The target was the COMPASS-like H3K4 histone methylase component WDR5A of green plants.

Target sequence: MAAPVADDASASPGYVLRSTLEGHRRAVSTVKFSPDGRLLASASADKLLRVWSSSDLTPVAELEGHGEGVSDLSFSPDGRLLASASDDRTVRIWDLAVGGGARLVKTLTGHTNYAFCVSFSPHGNVLASGSFDETVRVWEVRSGKCLRVLPAHSEPVTAVDFDREGDMIVSGSYDGLCRVWDSATGHCVKTLIDDESPPVSFAKFSPNGKFILAATLDSTLLESF

Starting nanobody, numbered sequentially along the chain: QVQLVESGGGSVQPGGSLRLSCVVSGYTPSIESMGWFRQVPGKGLEWVSGIVRKIGYAYYADSVKGRFTISQDNAKNTVYLQMNSLKPEDTAMYYCAASEDKLLGIDLIDYWGKGTQVTVSS

A model of the two together, with the target as the first chain:
């Protein structure tokens, strides 16, 4: 079946609505697919994460335990673990393994304000979190220990991401800066500044690692590295 | 139904002050952040200031930092923008905005006010 040809004013990438998944009682903060595309996870202000099978949209798990709303989630590279960042100031790690749904395996404490964003490294051995306490923390997944506290920004951290090799971390902040950090040493490698400095809401490495895409609250897109 | 009603706009000479108010009506517990955008004719919307409701965290565009102060009175469901040391380039339509997200990004705004005009000129 040929997709309809979109006119100039209504061009569409060919996507159509397949289904609407309900269950959250408050705003959904983020939705992500697992690396293999078989699972879909959501985080919400209702303090829950939910996981569905992407193939038949049946519920897989409801992750309860955070004391406040959840702002972000990240799948481990093998899709077995889920990390969550919450207003309760914790990051949690959940095991999605067989045997009756998901199980909480670690609660990562140390942030002194909202944990707002979270990302696994591409190797799955560490994860990074950004917080309203203006820091990025790097955590060892297996032990739950905080390996580094990066004094990353002068305002809340809104975004974190690892490059493809897991060597670098990019962070974005309300201070209007994106910064790149060496994951192993914690040193700032580069600070990216735009002429206008509205809060950064999104920052991510390109797949080849040569560029950083960042978005600001006024929808300005930045490409640099 | 959430509605945002701005007031306090007007004309003022350079160096003057104005205080904008935004009264929120309707069910407000789902709103996580509020703030202000402005639009100069012929330009896009520019973010001005935001506040995270639960913790009172206020933040500002560089162009207004030090001159504008955002605040809230949750008992009155009102957000304020105190604008001091006004410049001609602050002339714009100012819009109150609210989001169920902590980020007050233009694409994340759930509710907009109708705007109030601020004019800074002789």
């Amino acid at each position: 079946m040929a997709a309809p040809v979109a006119d100039d004013a209504s061009a569409s990438p060919g996507y159509v609505l397949r289904s609407t998944l309900e269950g959250h009682r408050r705003a959904v903060s983020t939705v992500k697919f697992s690396p293999d595309g078989r699972l879909l996870a959501s985080a919400s202000a209702d303090k829950l994460l939910r996981v569905w099978s992407s193939s038949d949209l049946t519920p897989v798990a409801e992750l309860e335990g955070h004391g406040e709303g959840v702002s972000d989630l990240s799948f481990s590279p093998d899709g077995r673990l889920l990390a969550s960042a919450s207003d309760d100031r914790t990051v949690r790690i959940w095991d999605l393994a067989v045997g009756g749904g998901a199980r909480l395996v670690k609660t990562l404490t140390g942030h002194t304000n909202y944990a707002f964003c979270v990302s696994f490294s591409p190797h799955g051995n560490v994860l990074a979190s950004g917080s309203f306490d203006e820091t990025v923390r790097v955590w060892e997944v297996r032990s739950g220990k905080c390996l580094r506290v990066l004094p990353a920004h002068s305002e809340p951290v809104t975004a974190v991401d690892f490059d493809r090799e897991g060597d670098m971390i990019v962070s974005g902040s309300y201070d209007g800066l994106c910064r790149v950090w060496d994951s192993a040493t914690g040193h700032c490698v580069k600070t990216l500044i735009d002429d206008e400095s509205p809060p950064v809401s999104f920052a991510k490495f390109s797949p080849n690692g040569k560029f950083i895409l960042a978005a600001t609250l006024d929808s300005t897109l930045l490409e640099s590295f | 139904q959430v509605q945002l009603v701005e007031s306090g706009g007007g004309s003022v000479q350079p160096g003057g002050s104005l205080r904008l108010s935004c009264v929120v009506s309707g069910y407000t517990p789902s709103i996580e952040s509020m703030g202000w955008f402005r639009q100069v004719p012929g330009k896009g919307l520019e973010w001005v200031s935001g506040i995270v409701r639960k913790i009172g965290y206020a933040y500002y565009a560089d162009s207004v930092k030090g001159r504008f102060t955002i605040s809230q009175d949750n008992a009155k469901n009102t957000v304020y923008l105190q604008m001091n040391s006004l410049k001609p380039e602050d002339t714009a339509m100012y819009y109150c905005a609210a989001s169920e997200d902590k980020l007050l990004g233009i694409d994340l705004i759930d509710y907009w006010g109708k705007g109030t005009q601020v004019t800074v000129s002789s």

All structures and binding outcomes described here were computed, and none was measured experimentally.

## Round 1

The binder changes were Lys54Met and Tyr59Phe, both in CDR2. Lys54 had grazed target Glu68 and Tyr114, while Tyr59 had rested against target Tyr174, Pro199 and Leu217. The variant scored about level with the starting design, which remained the incumbent. Met54 only brushed Tyr114, Phe59 kept Tyr174, and binder Pro29 and Trp47 gained contacts with target Arg26 and Leu217, respectively. The lysine charge and tyrosine hydroxyl appeared dispensable.

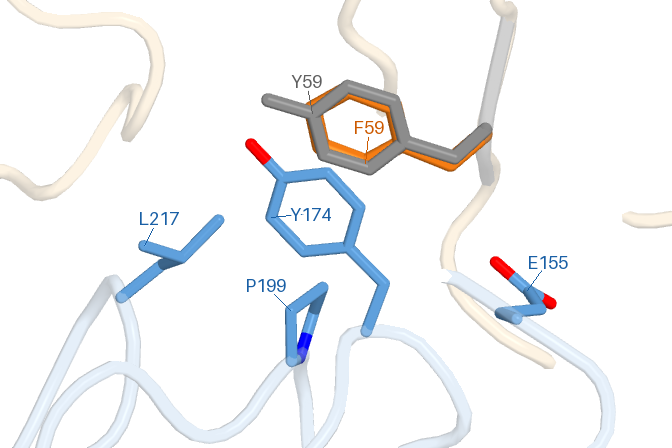
Tyr59Phe, with the old side chain gray, the new one orange, and target residues including Tyr174, Pro199 and Leu217 blue. In every panel, a dashed line is a polar contact in that particular model; only those that persist from model to model count as bonds in the text.

## Round 2

Tyr59Val removed the binder ring lying on target Tyr174, Pro199 and Leu217, and Glu100Ile replaced a CDR3 residue that skimmed target Ala27. Predicted binding was essentially unchanged, and neither change was kept. Val59 still reached Tyr174, Ile100 settled against Ala27, and binder Tyr57 added packing with target Glu155, possibly offsetting the lost contacts.

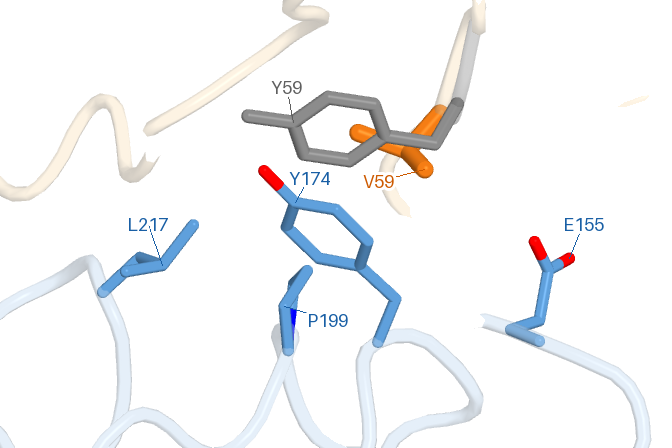
Tyr59Val beside target Tyr174, Pro199 and Leu217.

## Round 3

Ile55Leu and Leu104Ile each exchanged a binder residue for its isomer. Ile55 had packed against target Tyr114 and Phe132, whereas Leu104 had scarcely reached target Leu217. The calculation disfavored the pair, and the incumbent stood. No reliable pose emerged, so contacts could not explain the loss, although the branching of Ile55 may have suited the two rings.

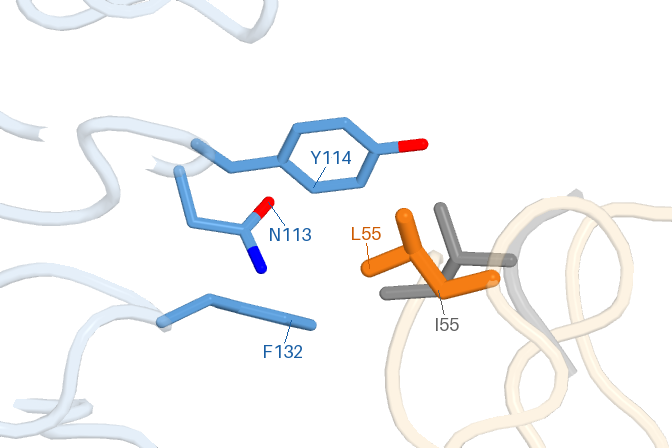
Ile55Leu beside target Tyr114 and Phe132.

## Round 4

CDR3 received Lys102Tyr and Asp107Ser. Binder Lys102 had formed a salt bridge with target Asp87, lain against Tyr114, Phe116 and Phe132, and made a backbone hydrogen bond to Tyr174. Binder Asp107 had hydrogen-bonded to target Ser219. The result was a large predicted loss, and the variant was dropped. It could not be placed with confidence. Lysine plausibly suited this site because its methylene chain can pass along aromatic rings while its charged tip reaches an acid.

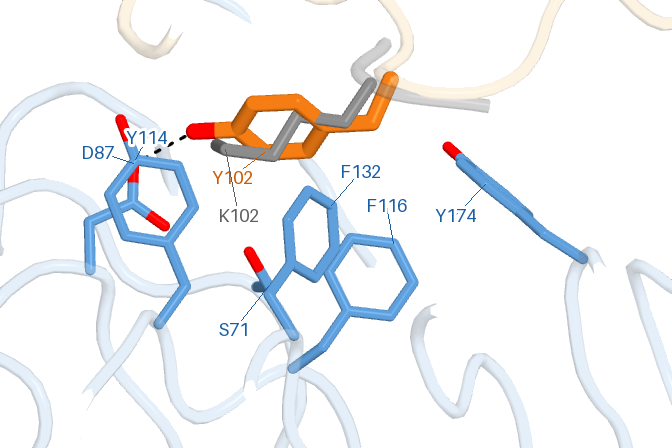
Lys102Tyr among target Asp87, Tyr114, Phe116, Phe132 and Tyr174.

## Round 5

Ile55Tyr put a ring at the binder position touching target Tyr114 and Phe132, and Asp107His replaced the hydrogen-bond partner of target Ser219. The variant scored below the incumbent and was discarded. Its binding geometry was uncertain, leaving crowding at position 55 and loss of the hydrogen bond as possible causes.

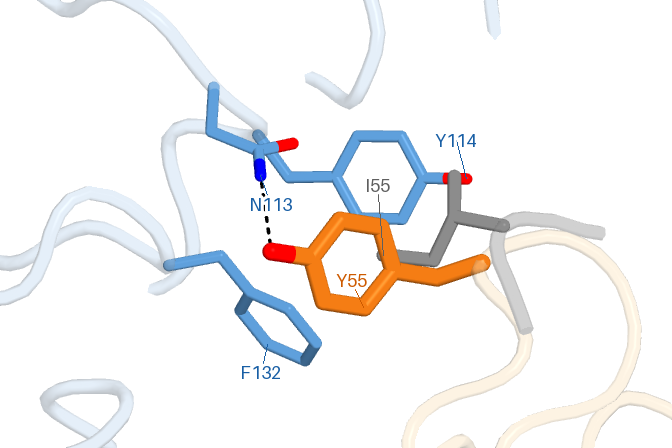
Ile55Tyr beside target Tyr114 and Phe132.

## Round 6

Lys54Arg and Asp101Asn altered two lightly engaged binder residues, Lys54 near target Glu68 and Tyr114, and Asp101 near target Phe116. The pair was predicted to improve binding, and the variant became the incumbent. Arg54 formed salt bridges with target Glu68 and Asp87, while Asn101 had no steady contact. Arginine's broad guanidinium group may have spanned the acids better than lysine's amine, but removing the charge at position 101 could also have helped.

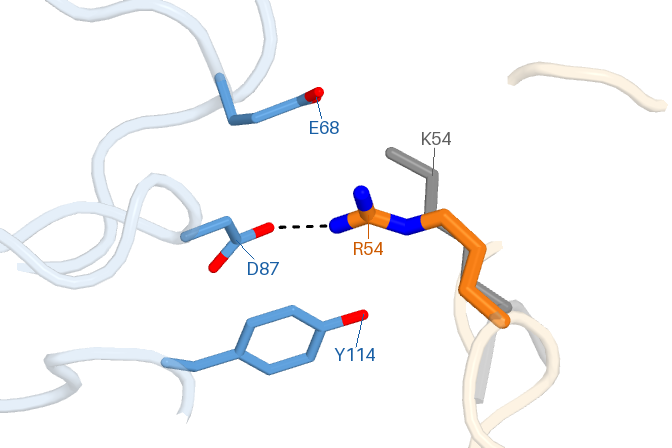
Lys54Arg with target Glu68, Asp87 and Tyr114.

## Round 7

Arg54Met and Lys102Met neutralized both binder partners of target Asp87, one also paired with target Glu68 and the other lying among the target's aromatic rings. The calculation strongly disfavored the variant, which was set aside. No dependable pose was found. Since methionine offers a similarly flexible chain, the missing positive charges were the likely cause.

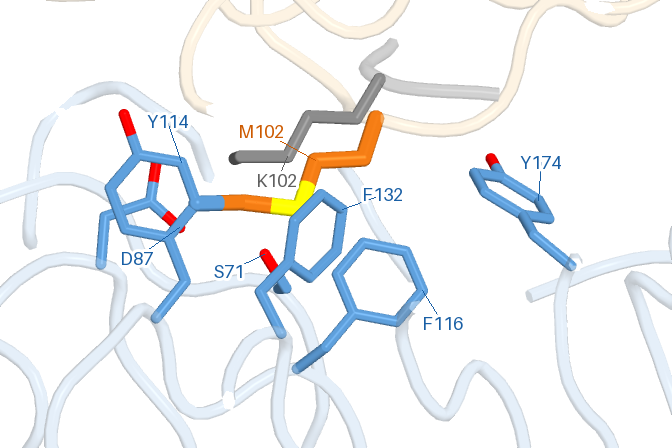
Lys102Met among target Asp87, Tyr114, Phe116 and Phe132.

## Round 8

The binder next received Tyr59Lys and Ile106Val. In the incumbent, Tyr59 lay against target Tyr174 and Pro199, and Ile106 only grazed target Leu217. A large predicted loss followed, and neither change was retained. The complex could not be modelled confidently. Because position 59 had accepted phenylalanine and valine, a charge on this nonpolar patch was a reasonable suspect, though Ile106Val could have contributed.

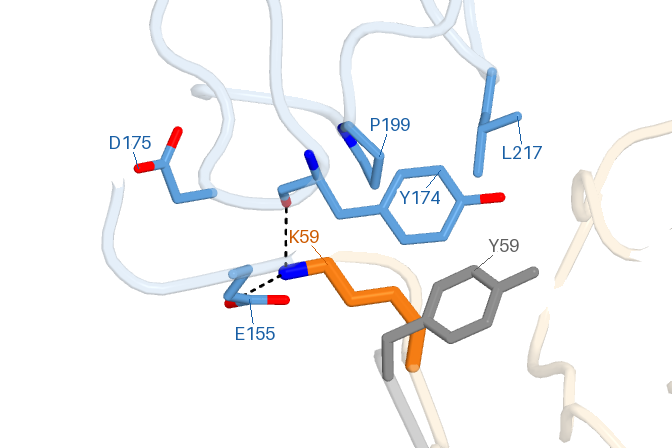
Tyr59Lys near target Tyr174, Pro199 and Leu217.

## Round 9

Ile55Trp enlarged the binder residue facing target Tyr114 and Phe132, while Tyr59Arg replaced the ring on target Tyr174 and Pro199. The variant scored far below the incumbent and was rejected. Without a trustworthy pose, the reasons could only be inferred: excess bulk at position 55, another positive charge at 59, or both.

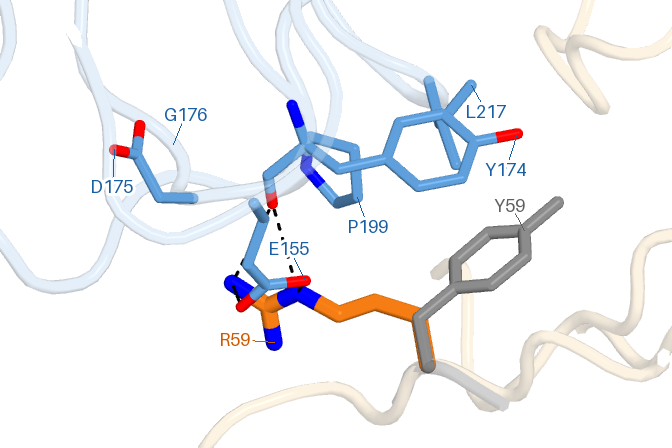
Tyr59Arg near target Tyr174, Pro199 and Leu217.

## Round 10

Arg54Asn was combined with Leu103Tyr. Binder Arg54 had bridged target Glu68 and Asp87, and binder Leu103 had nestled among target Phe116, Thr158, Tyr174 and Ser201. The changes were predicted to impair binding severely and were dropped. Asn54 merely brushed target Tyr114. Tyr103 touched Tyr174, Ser201 and Leu217 but lost Phe116 and Thr158, suggesting that the ring fitted leucine's recess poorly. The lost salt bridges may have added to the cost.

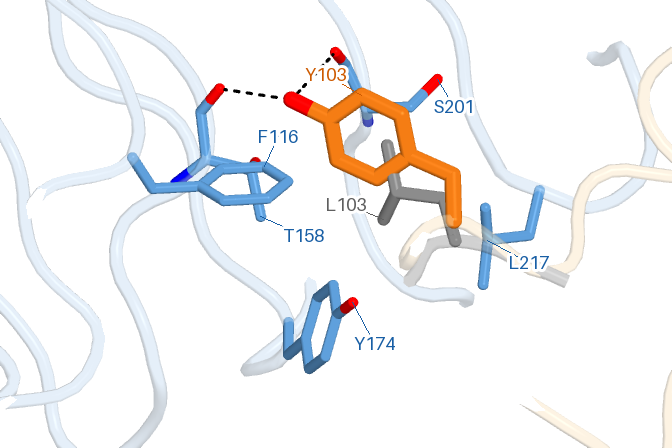
Leu103Tyr among target Phe116, Thr158, Tyr174, Ser201 and Leu217.

## Round 11

Ser30Asn changed a CDR1 residue in faint contact with target Arg26, and Arg54Gly deleted the binder side chain bridging target Glu68 and Asp87. The calculation showed no clear preference, so the incumbent stayed. Asn30 hydrogen-bonded to Arg26, and Gly54 only skimmed target Tyr114. Either the new bond compensated, or the Arg54 salt bridges mattered less than their appearance suggested.

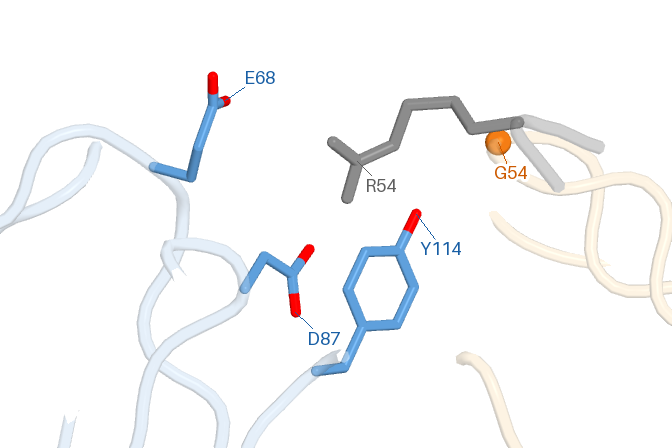
Arg54Gly with target Glu68, Asp87 and Tyr114.

## Round 12

The changes were Tyr57Phe in CDR2 and Gly105Ile in CDR3. Tyr57 had packed against target Glu155, Pro156 and Tyr174 and hydrogen-bonded to Glu155, while Gly105 had hardly touched target Leu217. A large predicted gain made this variant the incumbent. Phe57 kept the packing without the hydrogen bond, and Ile105 reached target Ser201. Isoleucine may have filled unused space, and shedding the hydroxyl may have eased burial of the ring, but the effects were not separated.

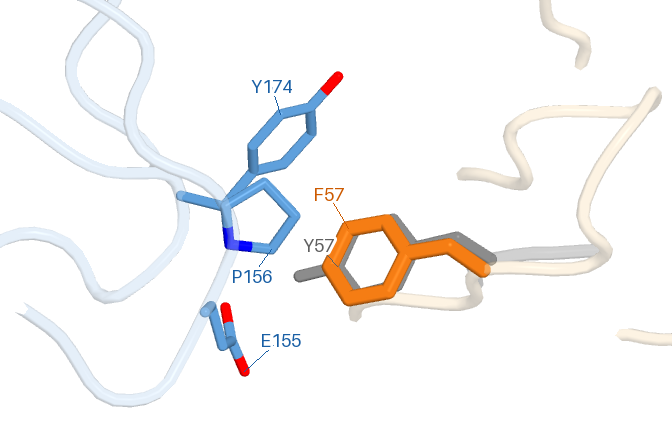
Tyr57Phe against target Glu155, Pro156 and Tyr174.

## Round 13

Pro29Phe replaced a binder residue just touching target Arg26, and Ile106Leu altered one whose backbone hydrogen-bonded to that of target Leu217. The variant roughly tied with the incumbent and was not adopted. Phe29 leaned on Arg26, but Leu106 made no lasting contact, and binder Asp62 left target Glu196. The added and lost contacts may have cancelled.

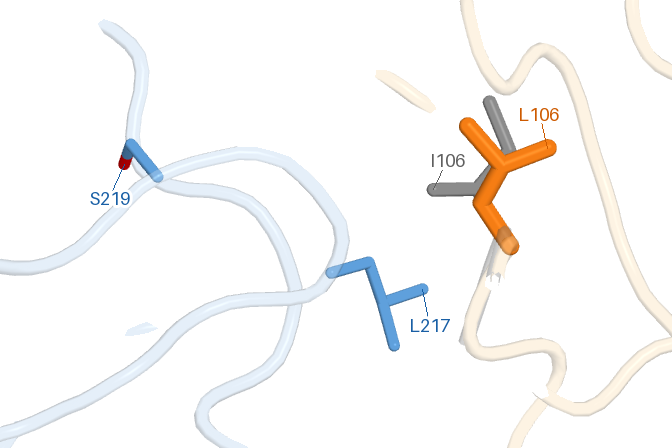
Ile106Leu near target Leu217 and Ser219.

## Round 14

Ile55Phe and Phe57Leu shifted a ring along CDR2. Ile55 had contacted target Tyr114 and Phe132, and Phe57 had covered target Glu155, Pro156 and Tyr174. The outcome was a predicted loss, leaving the incumbent in place. Phe55 traded Tyr114 for Pro156, and Leu57 lost Glu155. Elsewhere, binder Tyr59 gained target Leu217, while binder Asp62 lost target Glu196. The earlier arrangement probably matched the surface better.

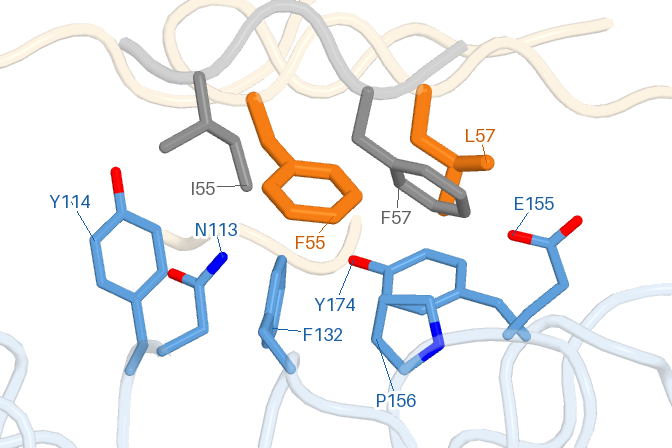
Ile55Phe and Phe57Leu with target Tyr114, Phe132, Glu155, Pro156 and Tyr174.

## Round 15

Ser30Gly trimmed a binder residue grazing target Arg26, and Lys102Glu reversed the charge that met target Asp87 beside Tyr114, Phe116 and Phe132. The pair was heavily disfavored by the calculation and discarded. No convincing pose resulted. Repulsion between Glu102 and Asp87 was a likely cause, consistent with the large predicted losses whenever this lysine had been replaced.

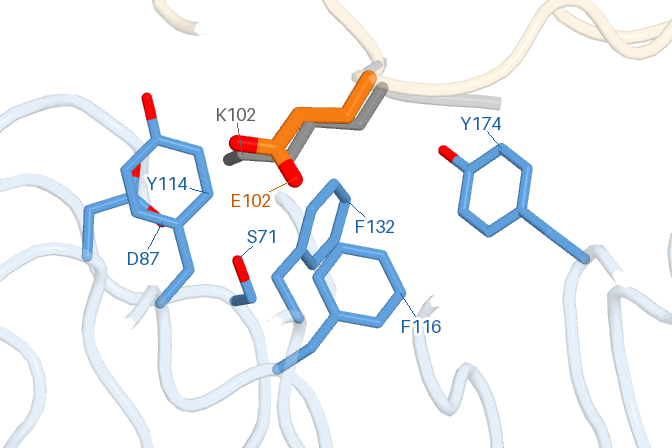
Lys102Glu laid onto the incumbent's pose, with target Asp87, Tyr114, Phe116 and Phe132.

## Round 16

Arg54Tyr replaced the binder's bridge to target Glu68 and Asp87, and Phe57Met replaced its ring on target Glu155, Pro156 and Tyr174. The variant scored far below the incumbent and was not kept. Tyr54 only brushed target Tyr114, and Met57 retained just Pro156. Binder Leu103 lost target Leu217, although binder Glu32 gained a salt bridge to target Arg26. Reduced packing at position 57 probably contributed, perhaps alongside the missing arginine.

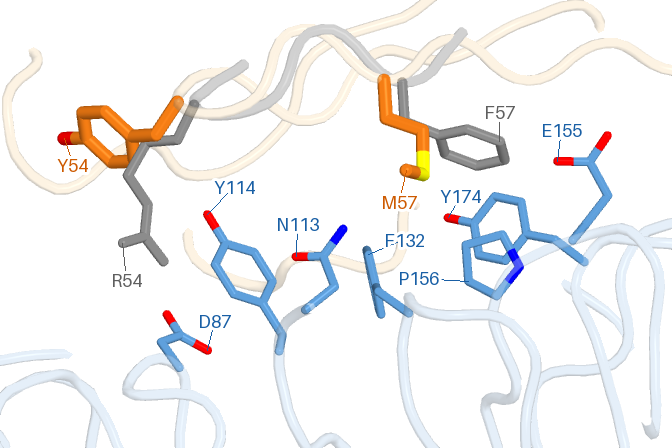
Arg54Tyr and Phe57Met with target Asp87, Tyr114, Glu155, Pro156 and Tyr174.

## What the predictions favored

The best design came from round 12, carried Lys54Arg, Tyr57Phe, Asp101Asn and Gly105Ile, and scored far above the start with a confidently predicted interface.

Final sequence: QVQLVESGGGSVQPGGSLRLSCVVSGYTPSIESMGWFRQVPGKGLEWVSGIVRRIGFAYYADSVKGRFTISQDNAKNTVYLQMNSLKPEDTAMYYCAASENKLLIIDLIDYWGKGTQVTVSS

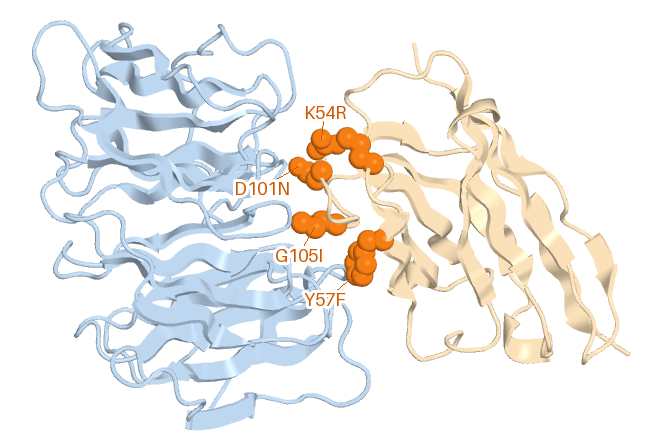
The final complex, with the target pale blue, the binder pale orange, and side chains differing from the start as orange spheres.

The predictions favored a binder that combined positive charge near target Asp87 with closely fitted nonpolar side chains. In CDR3, this meant lysine at 102 among the target's aromatic rings and leucine at 103 against target Phe116 and Thr158, supported by hydrogen bonds from the Ile106 backbone and Asp107. In CDR2, it meant isoleucine at 55 against target Tyr114 and Phe132, a ring at 57 over target Pro156 and Tyr174, and an uncharged, largely nonpolar residue at 59. Binder Phe57 and Ile105 were favored together, as were Arg54 and Asn101, although the arginine was replaceable in one combination.

The changes to avoid were replacement of Lys102, Ile55 or Asp107, tyrosine at 103, loss of the ring at 57, and positive charge at 59. Each was tested alongside a second change, so the repeated patterns, especially at positions 102 and 55, offered the firmest guidance.